Single mutations in a nanobody designed against UPF0250 protein JO133_14505

The target was UPF0250 protein JO133_14505 from Pseudomonadota.

Target sequence: MVEPESLIQYPIDFPIKIVGLNEEGFEAAITQVLRTHAPDFDLTSIQVRESRAGKYLSISATITARSRTQLDALYTELTRHPLVRVVL

Starting nanobody (VHH), numbered sequentially: EVQLVESGGRLVRTGGSLRLSCAASGRISSIYQIGWFRQAPGKEREVVAAINWDRGDTWHADFVKGRFTISRDNAKNTVYLQMNSLKPEDTAVYYCAAQVLGSAGGRFAYWGQGTQVTVSS

This is the structural model for those sequences.
Amino acid sequence: MVEPESLIQYPIDFPIKIVGLNEEGFEAAITQVLRTHAPDFDLTSIQVRESRAGKYLSISATITARSRTQLDALYTELTRHPLVRVVL
Amino acid sequence: EVQLVESGGRLVRTGGSLRLSCAASGRISSIYQIGWFRQAPGKEREVVAAINWDRGDTWHADFVKGRFTISRDNAKNTVYLQMNSLKPEDTAVYYCAAQVLGSAGGRFAYWGQGTQVTVSS
């Protein structure tokens, strides 16, 4: 079943979670990707958590999504990033 | 379009093992990731594990680490979830889902019908 395109009404507050390897520079890299694609998002919305064993970082943020094209570009860059493991 | 079919869910005893399968068909070249999710009655659906389609990188949620392993058979368009050391709290309907380019703004948009796993004490 394909989700209909019309279910998303832009603009919308769009929560996103990015999980990747807990390596130096990961948080800064992901923050820059978010700023590139959603330059008006609230940087104070960023929450960072480590996994129990410390192997992963989970970065949560809320962006203002203004189009499907914007979201597709964002997810494409995030999912291609070598340190990213899942984008939710 | 992508179609996903789960199989392998059944009743098992505490401490037992089970392997779930997720067969993908359709426009599978557009898949970014496959994830396993689960939902117990009265609870919110939660992500269990994910695998990057092209690179094969995997991730597992903390609550299943060391017990569950996601994998993919490259010769078949099938993703597996090996579940070991099962506990009653693992009882749920398990879903596989696909994150596909150009669909639902990148969220997991394609879902299977689910497969029931029941772990008895």

All structures and binding outcomes described here were predicted by computation, and none was measured in an assay.

Mutating Phe108 to Lys in the nanobody's CDR3 sent computed binding sharply down relative to the parent sequence, meaning the best design so far. The phenyl ring had rested against target Leu88, a nonpolar partner probably ill suited to a charged amine. The variant could not be placed reliably on the target and was discarded.

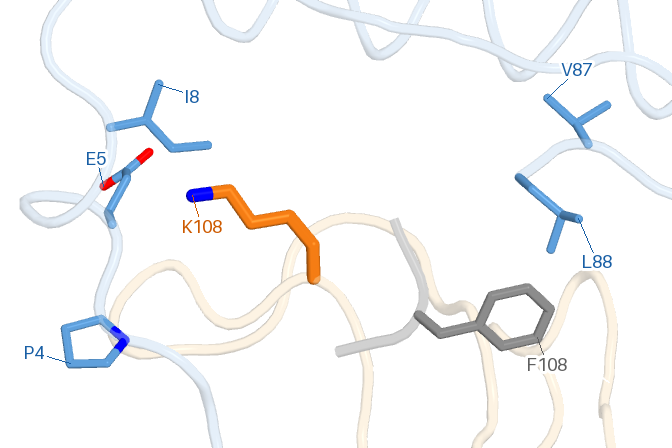
Phe108 to Lys, laid onto the parent's pose, with the old side chain in gray, the new one in orange and target residues, including Val87 and Leu88, in blue. Here and below, any dashes link polar atoms that lie close in one sampled model; the text goes by what most predictions agree on, which may be fewer bonds.

The CDR3 variant Ala109 to Pro was predicted to bind more weakly and was dropped. A glancing contact with target Glu3 disappeared, as did hydrogen bonds from binder Tyr32 to target Thr76 and from binder Arg55 to the target backbone at Thr79 and Val84. Proline may have constrained the loop in a way that unsettled distant contacts.

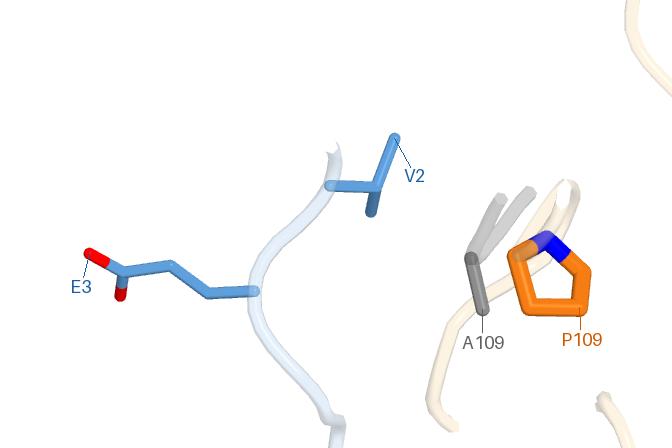
Ala109 to Pro, near target Val2 and Glu3.

Changing Tyr110 to Phe in CDR3 left computed binding about the same, and the parent sequence was kept. Neither ring engaged the target consistently, so the hydroxyl appeared dispensable.

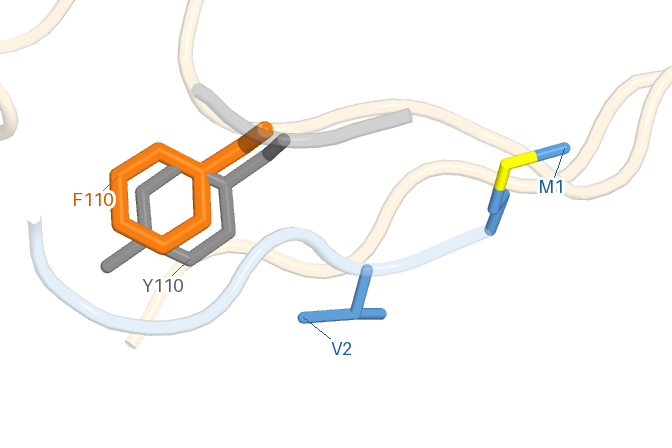
Tyr110 to Phe, with target Met1 and Val2.

With Gly105 to Asp in CDR3, computed binding went down, and glycine stayed. It had lightly brushed target Phe14, Arg68, Leu71, Asp72 and Tyr75, whereas aspartate only grazed target Ile8. The backbone hydrogen bond of binder Gly102 also moved from target Arg68 to Asp72, suggesting that the loop rearranged to accommodate the charged side chain.

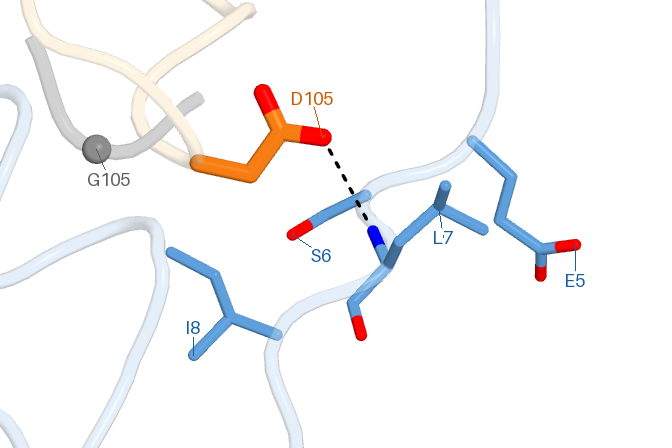
Gly105 to Asp, with the parent laid onto the new pose, beside target Glu5, Ser6, Leu7 and Ile8.

The CDR1 variant Tyr32 to Arg was predicted to bind more tightly and became the parent sequence. Tyrosine had lain against Thr76 and Thr79 on a target helix and hydrogen bonded to Thr76, while arginine only skimmed them. Binder Gln33 gained packing against target Thr79 but lost its hydrogen bond to the backbone of target Arg85. These contacts did not readily explain the gain.

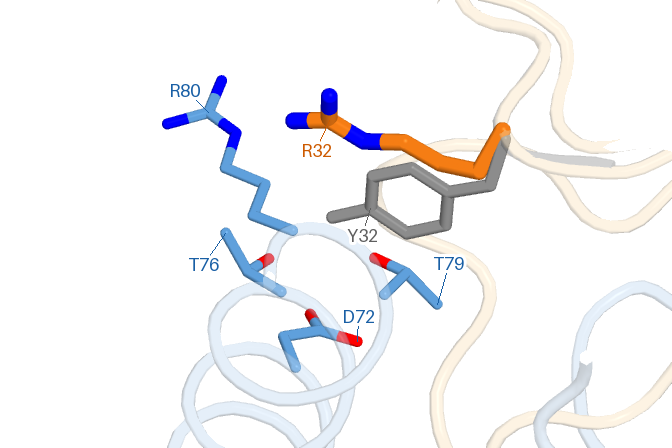
Tyr32 to Arg, with target Asp72, Thr76, Thr79 and Arg80.

In CDR2, Arg55 to Ile lowered computed binding and was rejected. Despite lying near the like charge of target Arg85, the arginine had hydrogen bonded to the target backbone at Thr79, Arg80, His81 and Val84. Isoleucine, whose side chain cannot donate hydrogen bonds, kept only a faint contact with Thr79, which probably accounted for the loss.

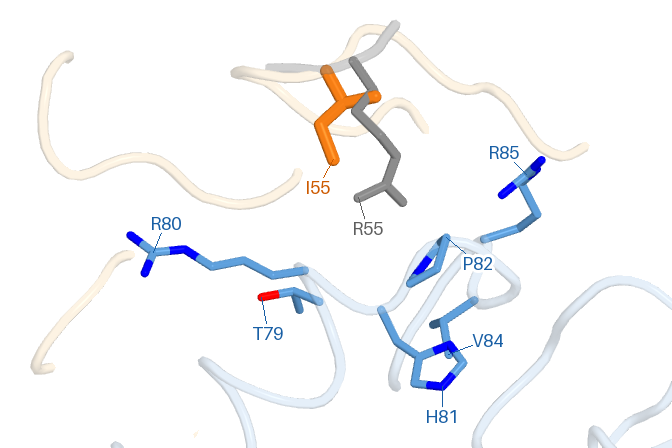
Arg55 to Ile, with target Thr79, Arg80, His81, Val84 and Arg85.

Computed binding held steady with Thr58 to Glu in CDR2, which was not adopted. Both residues made only marginal contact with target Tyr56 and Arg85, and the added carboxylate formed no salt bridge.

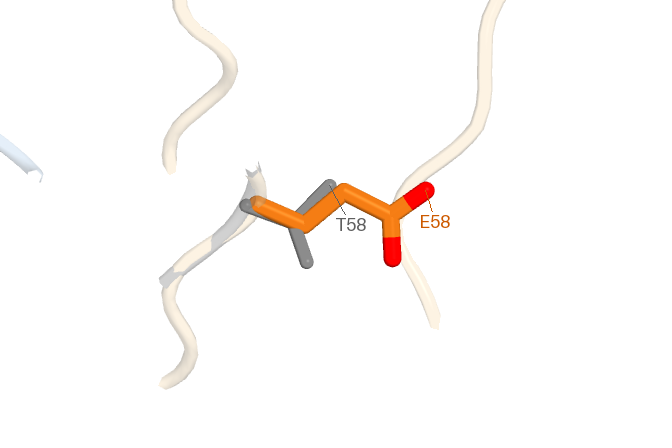
Thr58 to Glu, with no target residue close enough to be drawn.

Gly102 to Asp in CDR3 made little difference to computed binding and was set aside. The position lost its backbone hydrogen bond to target Arg68 and brought a negative charge near target Asp72. Both changes looked unfavorable, so the contacts left the tolerance unexplained.

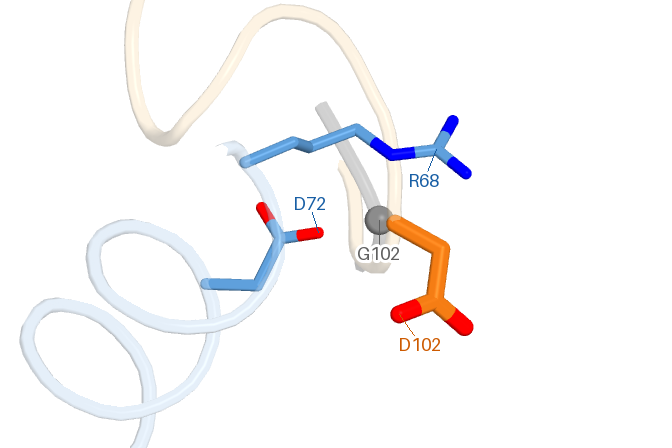
Gly102 to Asp, near target Arg68 and Asp72.

The variant carrying Gln99 to Tyr in CDR3 was predicted to bind more weakly, and glutamine was retained. Both side chains packed against target Tyr75, but only the glutamine amide hydrogen bonded to the backbone of Val87 in a target strand. Aromatic bulk apparently could not make up for that bond.

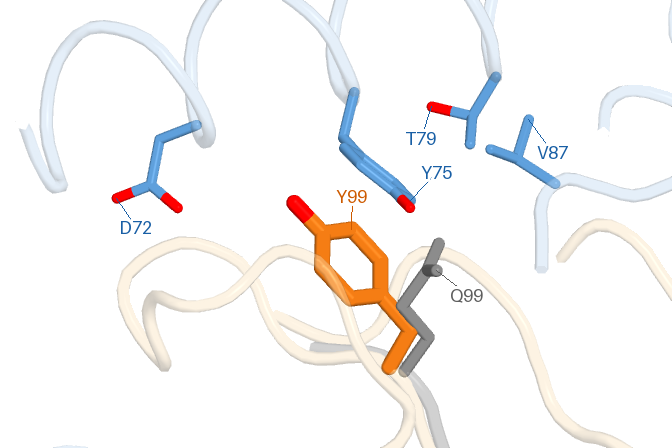
Gln99 to Tyr, with target Asp72, Tyr75, Thr79 and Val87.

Mutating Phe108 to Ser brought computed binding down, so the parent sequence stood. Serine did not maintain the ring's contact with target Leu88, and binder Gln33 lost its packing against target Thr79. Binder Phe37 came into contact with Leu88 but seemed an inadequate substitute.

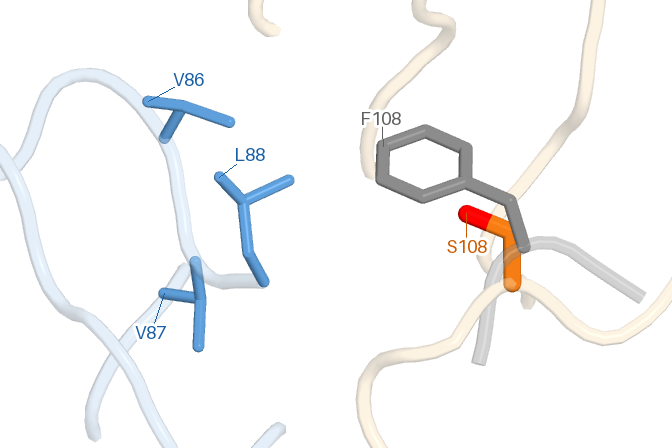
Phe108 to Ser, beside target Val86, Val87 and Leu88.

With Ser103 to Asp in CDR3, computed binding was essentially unchanged, and serine was kept. Light contacts with target Glu5 and Asp72 gave way to equally light ones with Arg68 and Asp72, without a salt bridge.

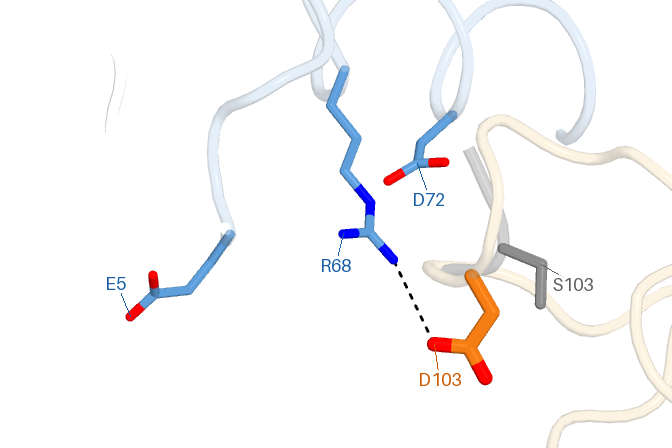
Ser103 to Asp, with target Glu5, Arg68 and Asp72.

Gln33 to Asn in CDR1 caused a large fall in computed binding and was discarded. Glutamine had packed against target Thr79 and Val86 while hydrogen bonding to the backbone of target Val87. Asparagine carries the same amide on a chain shorter by a methylene, so reach may have been critical, although the variant gave no dependable pose in which to check this.

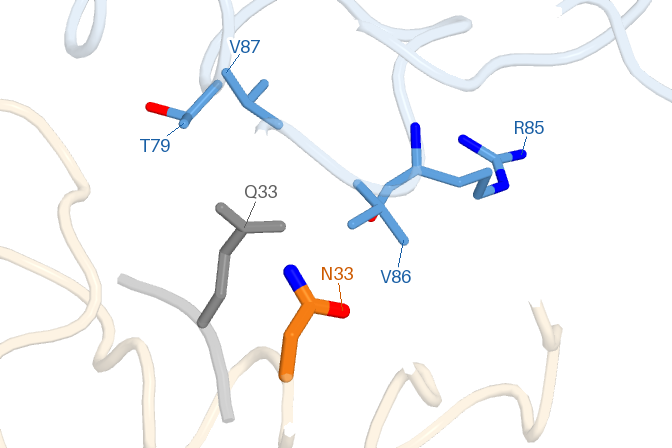
Gln33 to Asn, with target Thr79, Arg85, Val86 and Val87.

With Gly106 to Pro in CDR3, computed binding went up, and the mutation joined Arg32 in the parent sequence. Glycine had only grazed target Phe14 and Tyr75, whereas the proline ring settled against Leu71 and Tyr75 on the target helix. The backbone hydrogen bond to target Arg68 passed from binder Gly102 to Ser103, and binder Gln99 lost its bond to target Val87 in this model. Added nonpolar packing, and perhaps a stiffer loop, seemed to outweigh that loss.

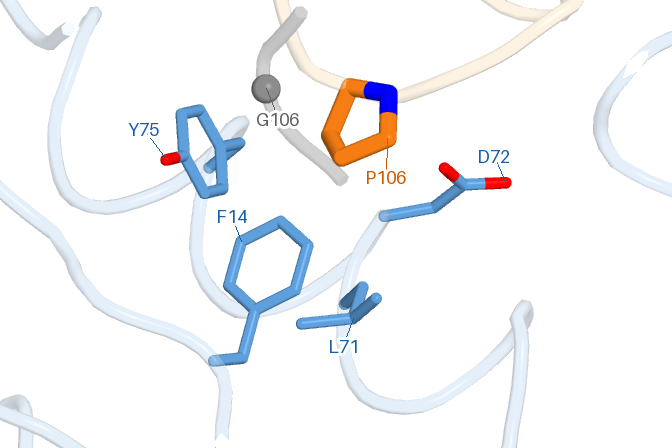
Gly106 to Pro, with target Phe14, Leu71, Asp72 and Tyr75.

The CDR3 variant Leu101 to Ala was predicted to bind more tightly and was carried forward as the parent sequence. Either residue had scant contact with target Thr76. The difference appeared at binder Arg32, which gained a salt bridge to target Asp72, a hydrogen bond to that residue's backbone and packing against target Tyr75. Trimming the leucine may have given the arginine room to reach the helix.

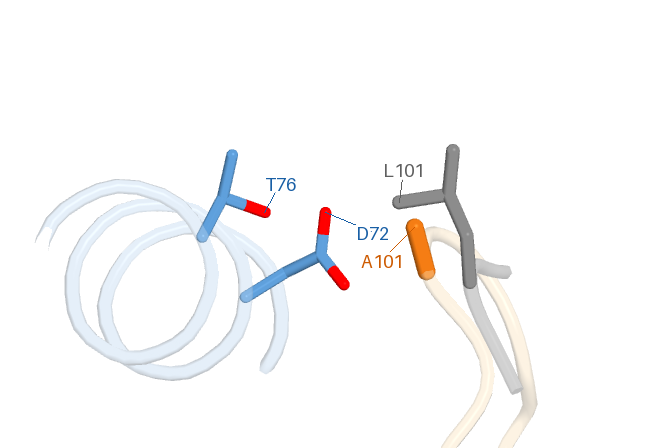
Leu101 to Ala, near target Asp72 and Thr76.

Ala104 to Pro in CDR3 left computed binding roughly level and was not kept. Proline packed against target Val2, but backbone hydrogen bonds from binder positions 103 and 104 to target Arg68 were lost, along with the backbone bond and packing of binder Arg107 with target Glu5. The gain and losses may have cancelled.

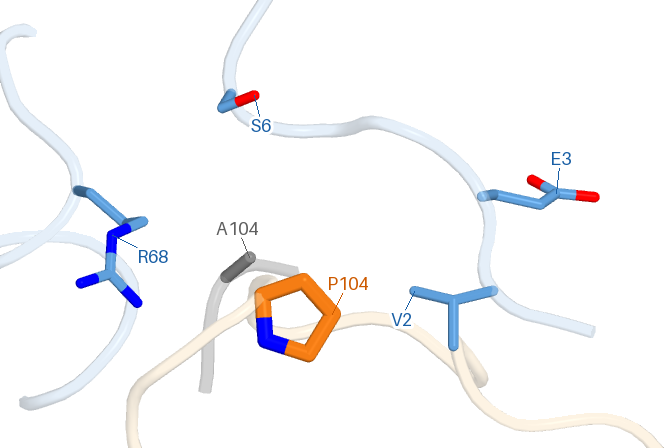
Ala104 to Pro, with target Val2, Glu3, Ser6 and Arg68.

The Ser103 to Ala variant was predicted to bind about as well as the parent sequence, which remained in place. The hydrogen bond to target Arg68 survived, as expected for one made through the binder's backbone. Binder Arg107 lost its backbone bond to target Glu5 at no evident cost.

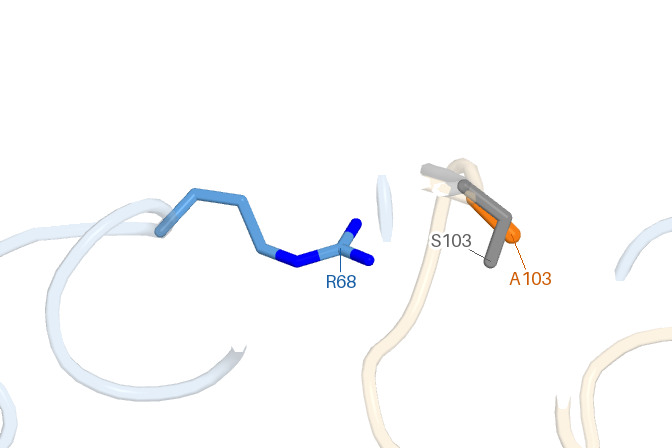
Ser103 to Ala, beside target Arg68.

Changing Arg107 to Ile in CDR3 reduced computed binding, and arginine was retained. Isoleucine preserved packing against target Phe14, Tyr75 and Leu88 but gave up the salt bridge and other contacts with target Glu5 and the hydrogen bond to the backbone of target Pro15. Backbone pairing of binder Ala109 and Trp111 with target Glu3 and Met1, respectively, also vanished, suggesting that arginine helped to hold the target's N-terminal segment.

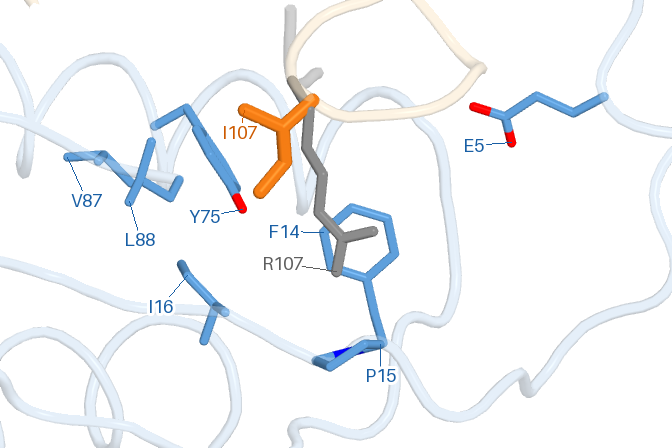
Arg107 to Ile, with target Glu5, Phe14, Pro15, Tyr75 and Leu88.

The Arg55 to Tyr variant was predicted to bind more weakly and was dropped. Tyrosine lay against target Arg85 in place of arginine's hydrogen bonds to the target backbone, and the pose shifted. Binder Asn52 and Asp57 gained contacts with target Arg85 and Tyr56, respectively, but binder Arg32 lost its hold on target Asp72 and Tyr75. As with isoleucine, the missing backbone bonds were a likely cause.

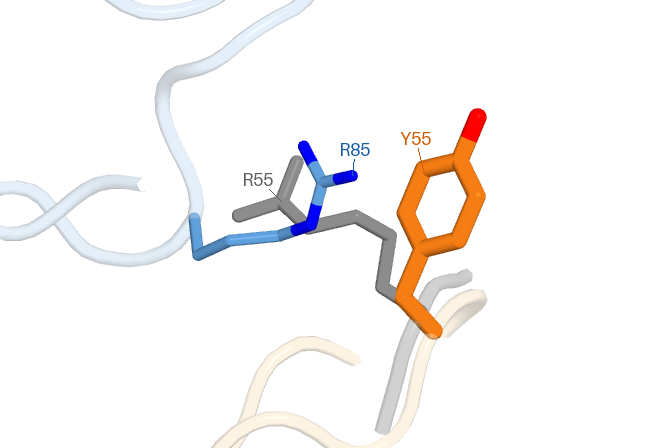
Arg55 to Tyr, with the parent laid onto the new pose, beside target Arg85.

Computed binding went down with Phe108 to Tyr, which was rejected. Phenylalanine had contacted both Val86 and Leu88 of the target in this parent, while tyrosine kept only Leu88. Together with the lysine and serine variants, this suggested that the patch disfavored polar groups.

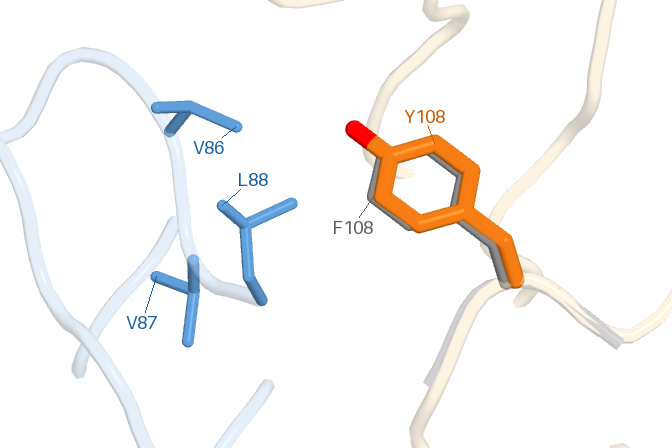
Phe108 to Tyr, beside target Val86, Val87 and Leu88.

The best design combined Tyr32 to Arg, Leu101 to Ala and Gly106 to Pro. It was predicted to bind far more tightly than the starting nanobody, and its interface was modelled with confidence.

Final sequence: EVQLVESGGRLVRTGGSLRLSCAASGRISSIRQIGWFRQAPGKEREVVAAINWDRGDTWHADFVKGRFTISRDNAKNTVYLQMNSLKPEDTAVYYCAAQVAGSAGPRFAYWGQGTQVTVSS

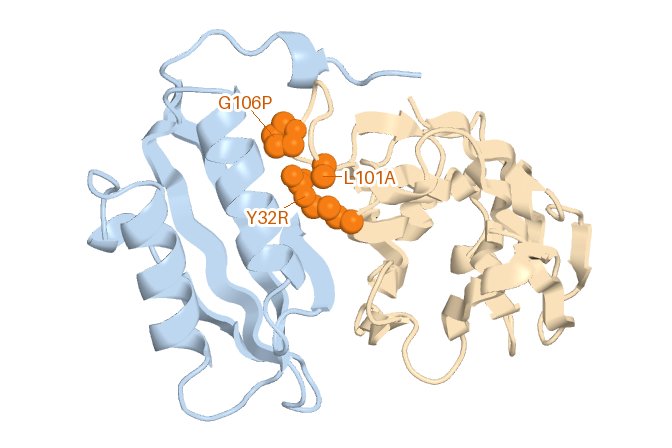
The final complex, with the target in pale blue, the binder in pale orange and the side chains that differ from the start as orange spheres.

Along the target's C-terminal strand, the predictions favored glutamine at binder positions 33 and 99, both hydrogen bonded to the Val87 backbone in the final model, and phenylalanine at 108 against Val86 and Leu88. On the target helix, they favored binder Pro106 against Leu71 and Tyr75, and binder Arg32 paired with Asp72, helped by a small residue at 101. Arginine was also preferred at binder position 55, for the target backbone around Thr79 to Val84, and at 107, for target Glu5 and Pro15. Binder Asp57, Trp59 and Asp62 supplied further contacts, including a salt bridge from Asp57 to target Arg85, but were never varied.

Binder positions 58, 102, 103, 104 and 110 tolerated the mutations tried without predicted benefit. The predictions disfavored shortening Gln33, tyrosine at 99, polar or charged groups at 108, exchanging the hydrogen bonds of Arg55 or Arg107 for packing alone, aspartate at 105 and proline at 109.